Designing a minibinder for a Spo0E-like protein

How does a binder hold a helical surface where greasy side chains alternate with lysines and small polar groups? Covering carbon sheds water favorably, but covering a charge without supplying a partner is costly. That is the problem posed by the Spo0E-like sporulation regulatory protein of Hydrogenispora ethanolica.

Target sequence: MDKKSLQSFLLYHILHSKLQETMSQIAEKNESTLKQQIAASRARLQCLWNLHGHTNPVVLAASIELDELLNRYHRQNKTQDLNLDSPD

The starting binder has 92 residues in three helices: EEEEEMIEELKEMIKEMMRKYAPHDETREAAKAMLERAFSKYKRVLDRMDEGDDEDLEEELGEVEEEIIVVVDDFLEFVLENVDVYLEALAQ

Predicted structure:
Amino acid sequence: MDKKSLQSFLLYHILHSKLQETMSQIAEKNESTLKQQIAASRARLQCLWNLHGHTNPVVLAASIELDELLNRYHRQNKTQDLNLDSPD
Amino acid sequence: EEEEEMIEELKEMIKEMMRKYAPHDETREAAKAMLERAFSKYKRVLDRMDEGDDEDLEEELGEVEEEIIVVVDDFLEFVLENVDVYLEALAQ
Repeated sequence: MDKKSLQSFLLYHILHSKLQETMSQIAEKNESTLKQQIAASRARLQCLWNLHGHTNPVVLAASIELDELLNRYHRQNKTQDLNLDSPD
Repeated sequence: EEEEEMIEELKEMIKEMMRKYAPHDETREAAKAMLERAFSKYKRVLDRMDEGDDEDLEEELGEVEEEIIVVVDDFLEFVLENVDVYLEALAQ
């Protein structure tokens, strides 16, 4: 392997490693942010339930919000919703 | 030949990251232009080395490699600094 090929290979690995590390940090932060939002939504729902009772529309809205967050969290774990168009 | 394929793979990975994590079109286009310019310099130095390697070309190659790394580092730092805004938009 000549110098030019070795340098290109080293550059590739340096950049590939940086990209991989960054994507991992983003994914970790995204999961942590969603978990925090879910915990906050759950606490809010419980508080509203205690104050207003099961049938109050405010409680229903909070329940729907929590369900949407949980669905989003599960979708991200499946990686199905990434909108990278067909690799064709 | 293999060098060109590796460079193209890196460019595609960076474009994908720009698409996902640089939501503002102006920011994405600026980063893309800087990277295209830097990779074009890199290719030109490699082509000149094919005609005859010398110490000046090797030094220039190192300088262009550092430029590419700096541009990529700056872009990735920008992405990480703004990821909270991007993640809030996804939460909608």

All complexes here are modeled, and all binding outcomes are predictions rather than measurements. Each trial changes the binder and is compared with the baseline, the best design so far.

1. Q: Binder E9 hydrogen-bonds to target Y12, while E16 has no steady partner. What do E to Y at position 9 and E to L at position 16 do to binding? A: Predicted binding is essentially unaltered, so the baseline stays. Neither new residue holds a contact, suggesting that the bond to Y12 is dispensable.

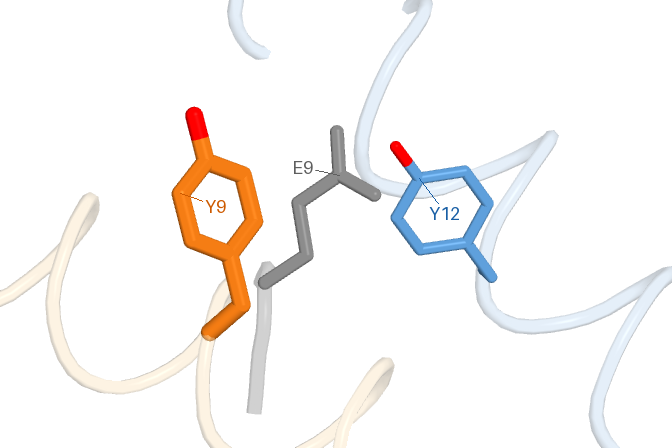
E to Y at position 9 near target Y12, with the old side chain gray, the new one orange and target residues blue. Dashes in these pictures mark polar contacts in a single prediction; some don't hold up in repeat predictions, and the text doesn't count them.

2. Q: Binder L76 lies against target K18, L19 and T22, and D84 pairs with target K29. Do L to N at position 76 and D to W at position 84 gain or lose affinity? A: They lose predicted affinity and are dropped. No reliable complex emerges, perhaps because both a hydrophobic contact and a salt bridge are removed.

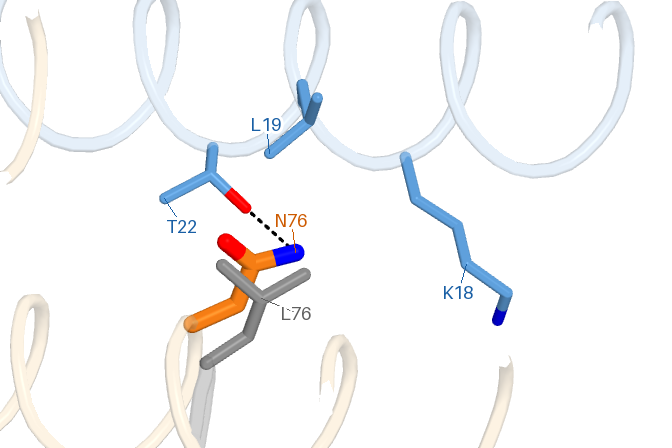
L to N at position 76, with target K18, L19 and T22.

3. Q: Binder E3 hydrogen-bonds to target S5 and touches S8; Q92 has no steady partner. Do E to A at position 3 and Q to N at position 92 damage binding? A: They do; predicted binding suffers, and the baseline stands. The binder's placement becomes uncertain. Alanine may offer the serines too little, though neither change is tested alone.

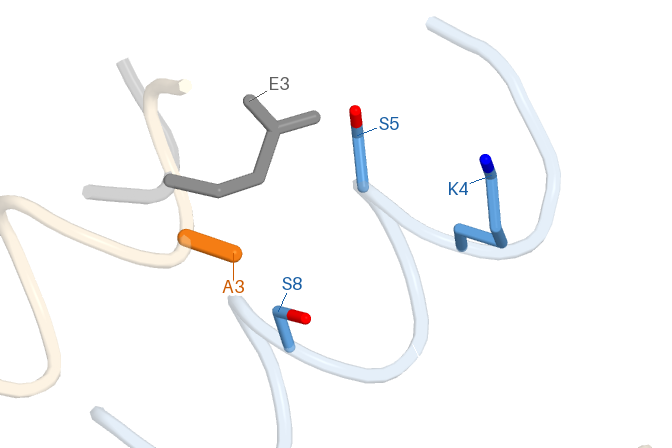
E to A at position 3, with target K4, S5 and S8.

4. Q: Binder M13 touches target H16 and L19, and E16 is unpartnered. What follows from M to Q at position 13 and E to R at position 16? A: Predicted binding is enhanced, making this the baseline. Q13 keeps only L19, and R16 finds no steady partner. Elsewhere, binder I7 gains target S8 and Y12, and I68 gains L15, while E3 and E9 lose their hydrogen bonds. Similar gains appeared in trial 1 without benefit, so the cause is unclear.

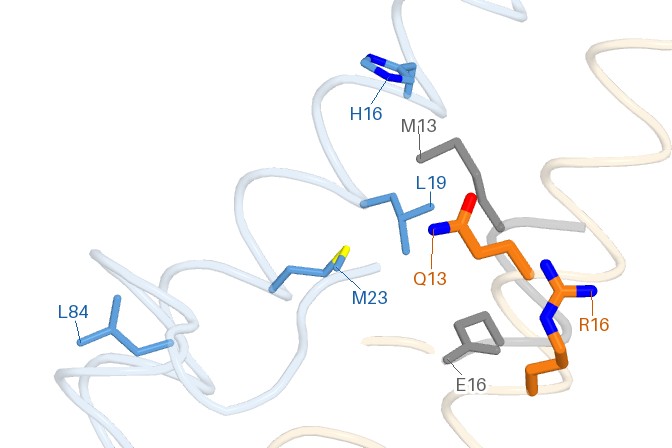
M to Q at position 13 and E to R at position 16, with target H16, L19 and M23.

5. Q: Binder E58 pairs with target K3, and L87 touches target K29 and N30. Does affinity rise or fall with E to D at position 58 and L to H at position 87? A: Predicted affinity falls, and both are discarded. D58 keeps the salt bridge but packs less against K3. H87 leaves K29, hydrogen-bonds to N30 and touches T33. The new bond may not repay the lost packing.

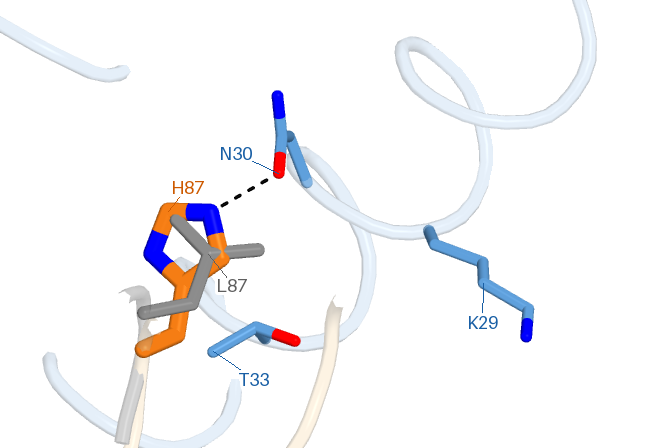
L to H at position 87, with target K29, N30 and T33.

6. Q: Binder L61 touches target Q7, L76 covers K18, L19 and T22, and D84 and L87 meet K29. Is binding harmed by L to N at position 61, L to E at 76, D to E at 84 and L to D at 87? A: It is; predicted binding suffers badly, and the baseline stays. No dependable arrangement is found. Making three interface leucines polar or charged probably strips away too much hydrophobic surface.

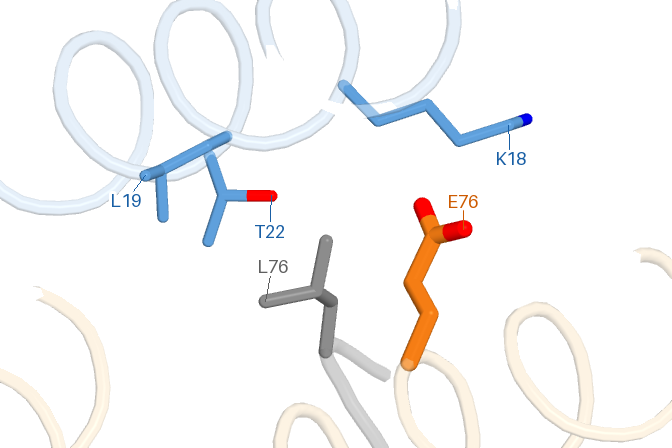
L to E at position 76, laid onto the baseline's pose, with target K18, L19 and T22.

7. Q: Binder E2 and D54 have no steady target contacts. How does binding respond to E to M at position 2 and D to S at position 54? A: It is predicted to be about the same, and neither is kept. Both new residues also stay off the target, which likely explains the indifference.

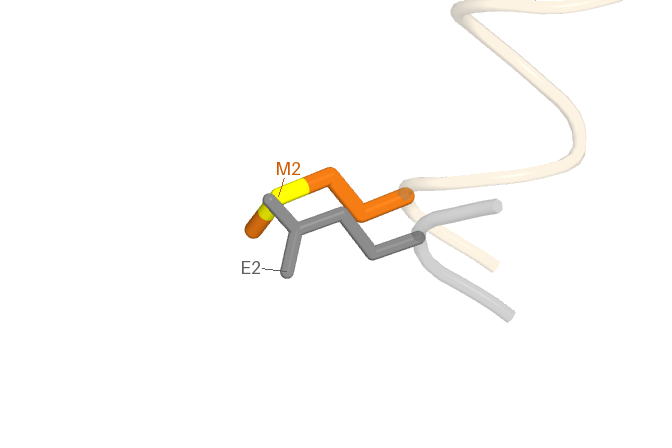
E to M at position 2, with no target residue close enough to draw.

8. Q: Binder M6 touches target Y12, and Y21 rests against target I26. Is affinity gained or lost with M to V at position 6 and Y to E at position 21? A: Predicted affinity is lost, so the baseline holds. V6 still reaches Y12, but E21 leaves I26, and binder L10 loses target L15. A carboxylate is plausibly a poor substitute for a ring beside isoleucine.

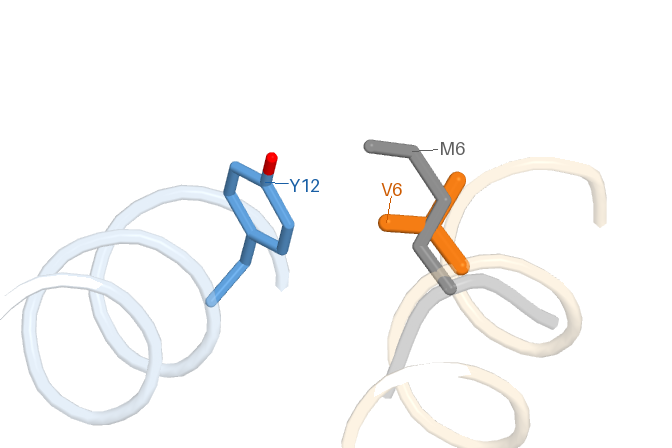
M to V at position 6, with target Y12.

9. Q: Binder L10 touches target Y12, L15 and H16; Y21 meets I26, L46 meets K4, and D84 pairs with K29. Do L to K at position 10, Y to D at 21, L to F at 46 and D to Y at 84 damage binding? A: They do, severely in the prediction, and are rejected. The binder cannot be placed reliably. Two charges entering hydrophobic contacts, plus a lost salt bridge, could explain this.

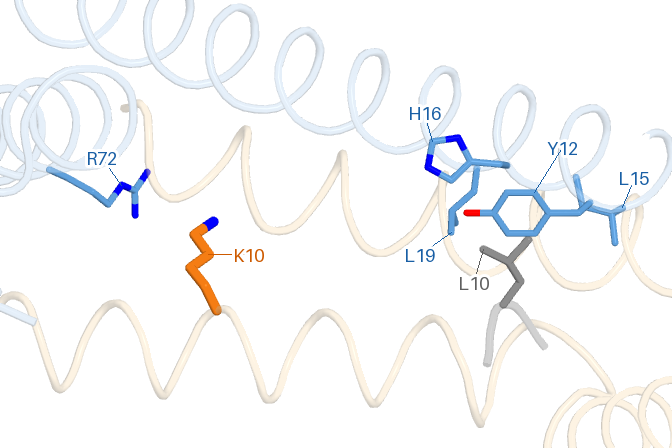
L to K at position 10, laid onto the baseline's pose, with target Y12, L15, H16 and L19.

10. Q: Binder Y42 hydrogen-bonds to target S8 and touches L11; E58 pairs with K3, V79 grazes I26, and L80 meets T22 and Q25. What comes of Y to N at position 42, E to D at 58, V to T at 79 and L to M at 80? A: Predicted binding is reduced, and none is kept. M80 adds I26 and T79 still grazes it, but N42 loses both partners and D58 its salt bridge. The shorter side chains probably lack reach.

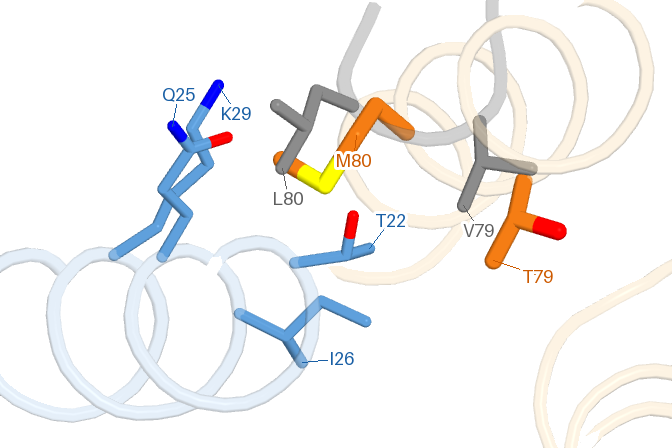
L to M at position 80 and V to T at position 79, with target T22, Q25 and I26.

11. Q: Binder M6 touches target Y12; L10 meets Y12, L15 and H16; E65 meets L11; and A91 grazes Q37. Do M to Q at position 6, L to I at 10, E to A at 65 and A to L at 91 gain or lose affinity? A: They gain predicted affinity, and all four enter the baseline. Q6 keeps Y12, I10 adds L19, A65 adds Q7, and L91 reaches T33 and Q36. Removing a charge beside L11 and extending hydrophobic contact may both help, but credit cannot be divided.

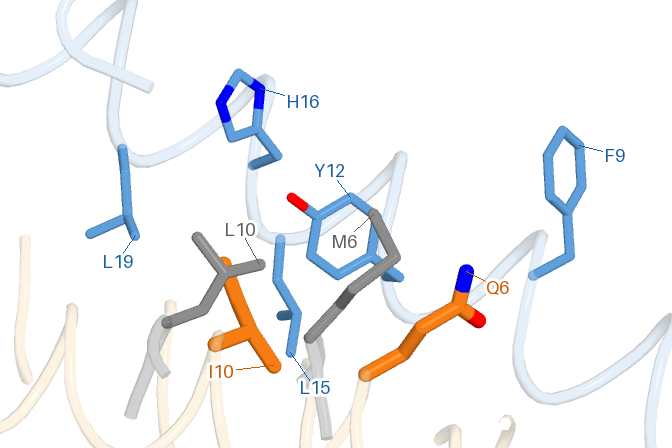
L to I at position 10 and M to Q at position 6, with target Y12, L15, H16 and L19.

12. Q: Binder E3 hydrogen-bonds to target S5 near the like-charged D2; E9 grazes Y12, Q13 grazes H16 and L19, and V72 touches L15. Is binding hurt by E to L at position 3, E to H at 9, Q to E at 13 and V to N at 72? A: It is; predicted binding drops sharply, and the baseline remains. The modeled complex is unreliable. An amide beside L15 and a charge beside L19 are plausible causes.

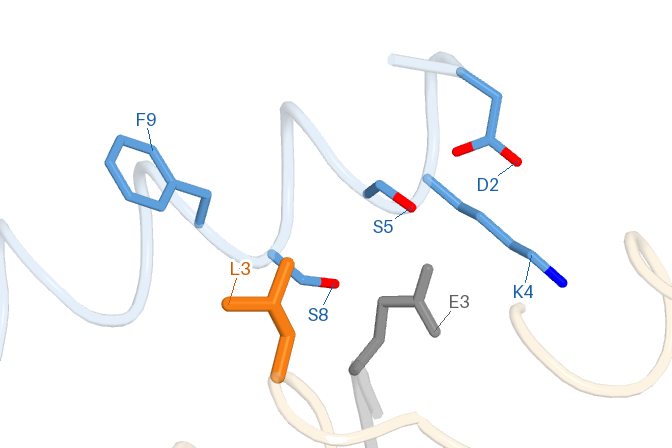
E to L at position 3, laid onto the baseline's pose, with target D2, S5 and S8.

13. Q: Binder L80 touches target T22 and Q25, and L87 touches K29 and T33. What is the consequence of L to F at both positions 80 and 87? A: Predicted binding is reduced, and both are dropped. F80 trades T22 for K29, while F87 only brushes N30 and Q76. Binder M17 and V83 lose target L19 and I26, respectively, suggesting that the bulky rings disturb the fit.

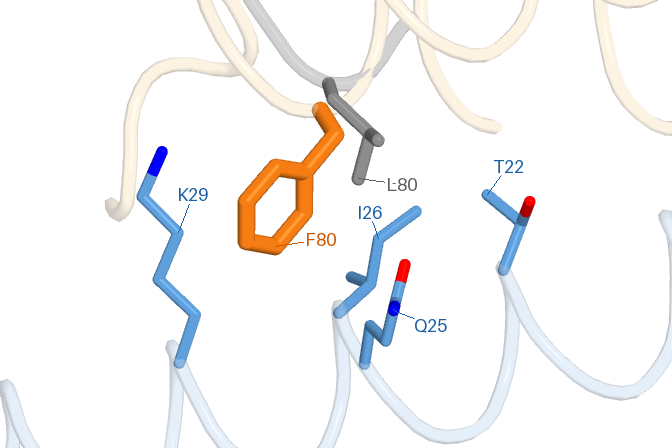
L to F at position 80, with target T22, Q25 and K29.

14. Q: Binder I14 touches target L19, and L87 touches K29 and T33. Does affinity rise or fall with I to L at position 14 and L to N at position 87? A: Predicted affinity rises, and both join the baseline. L14 only skims L19, but N87 hydrogen-bonds to N30 and T33, and binder L90 gains T33. A compact, neutral amide may suit this polar patch, although the change is not isolated.

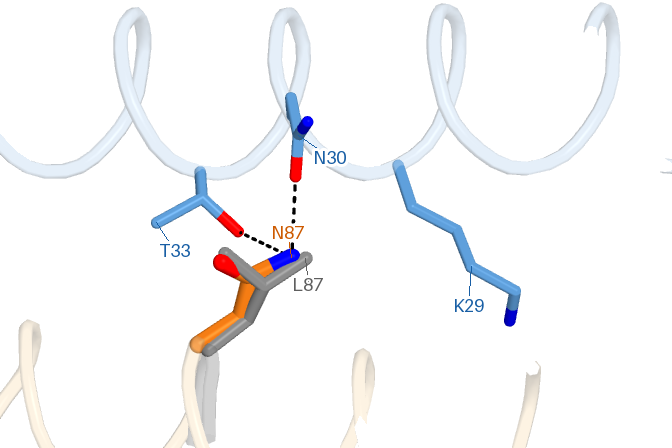
L to N at position 87, with target K29, N30 and T33.

15. Q: Binder E12 and K20 have no steady partners. Do E to G at position 12 and K to R at position 20 damage binding? A: They don't; predicted binding is stable, and the baseline is retained. G12 makes no contact, while R20 hydrogen-bonds to the backbone of target L84 and S86. That tail may be too mobile to offer much.

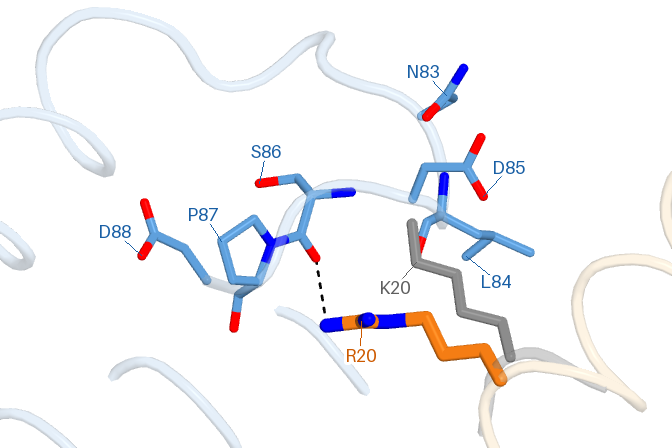
K to R at position 20, with target L84, D85 and S86.

16. Q: Binder I7 touches target S8 and Y12, Y21 meets I26, L61 meets Q7, and L76 meets K18 and T22. What results from I to V at position 7, Y to D at 21, L to F at 61 and L to Y at 76? A: Predicted binding is greatly reduced, and all are rejected. No trustworthy placement emerges. The larger rings may crowd the interface while aspartate takes away hydrophobic cover from I26.

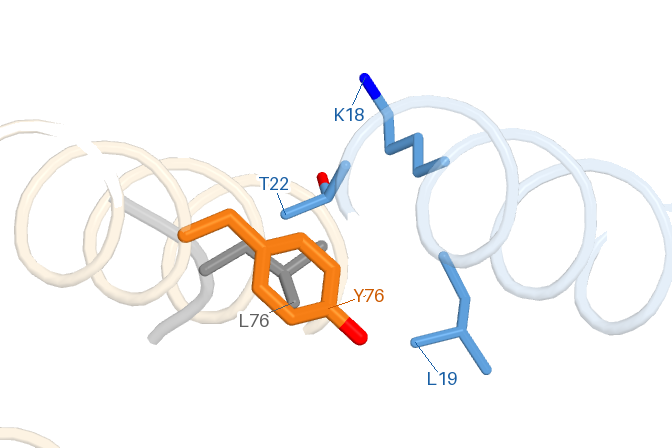
L to Y at position 76, with target K18, L19 and T22.

17. Q: Binder Q6 touches target Y12, and M17 spans L19, T22 and M23. Is affinity gained or lost with Q to A at position 6 and M to A at position 17? A: Neither; predicted affinity is roughly conserved, and the baseline stays. A6 merely brushes Y12, and A17 brushes L19 and M23. Binder I7 loses its contacts, while E3 regains its bond to target S5. The contacts do not readily explain this tolerance.

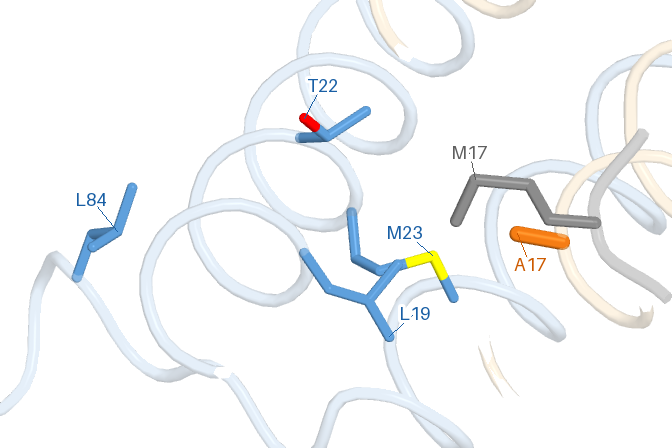
M to A at position 17, with target L19, T22 and M23.

The best design is the baseline from trial 14, which carries the changes of trials 4, 11 and 14. It has a confidently modeled interface and is predicted to bind far better than the start.

Final sequence: EEEEEQIEEIKEQLKRMMRKYAPHDETREAAKAMLERAFSKYKRVLDRMDEGDDEDLEEELGEVAEEIIVVVDDFLEFVLENVDVYNEALLQ

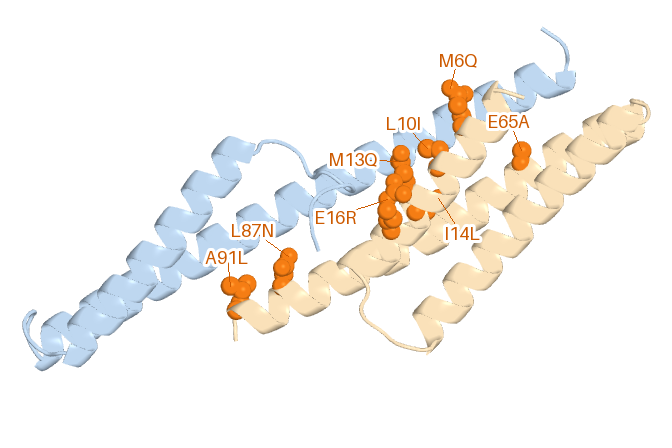
The final complex, with the target pale blue, the binder pale orange and side chains that differ from the start as orange spheres.

So what does this target want? The predictions favor a hydrophobic stripe along its helix: binder I10, A65, I68, I69 and V72 around target L11 and L15, L76 and L80 around T22, and Y21 and V83 against I26. Polar partners complete it, with Y42 bonding to target S8, N87 to N30 and T33, and the acids D50, D73 and D84 pairing with K4, K18 and K29. Long side chains at binder positions 6 and 17 appear optional.

The predictions disfavor charges in the stripe and added aromatic bulk at 76, 80 and 87. Every variant that replaces binder E3, Y21, E58, L76 or D84 fares worse, though always with other changes alongside, so these are best kept until tested singly.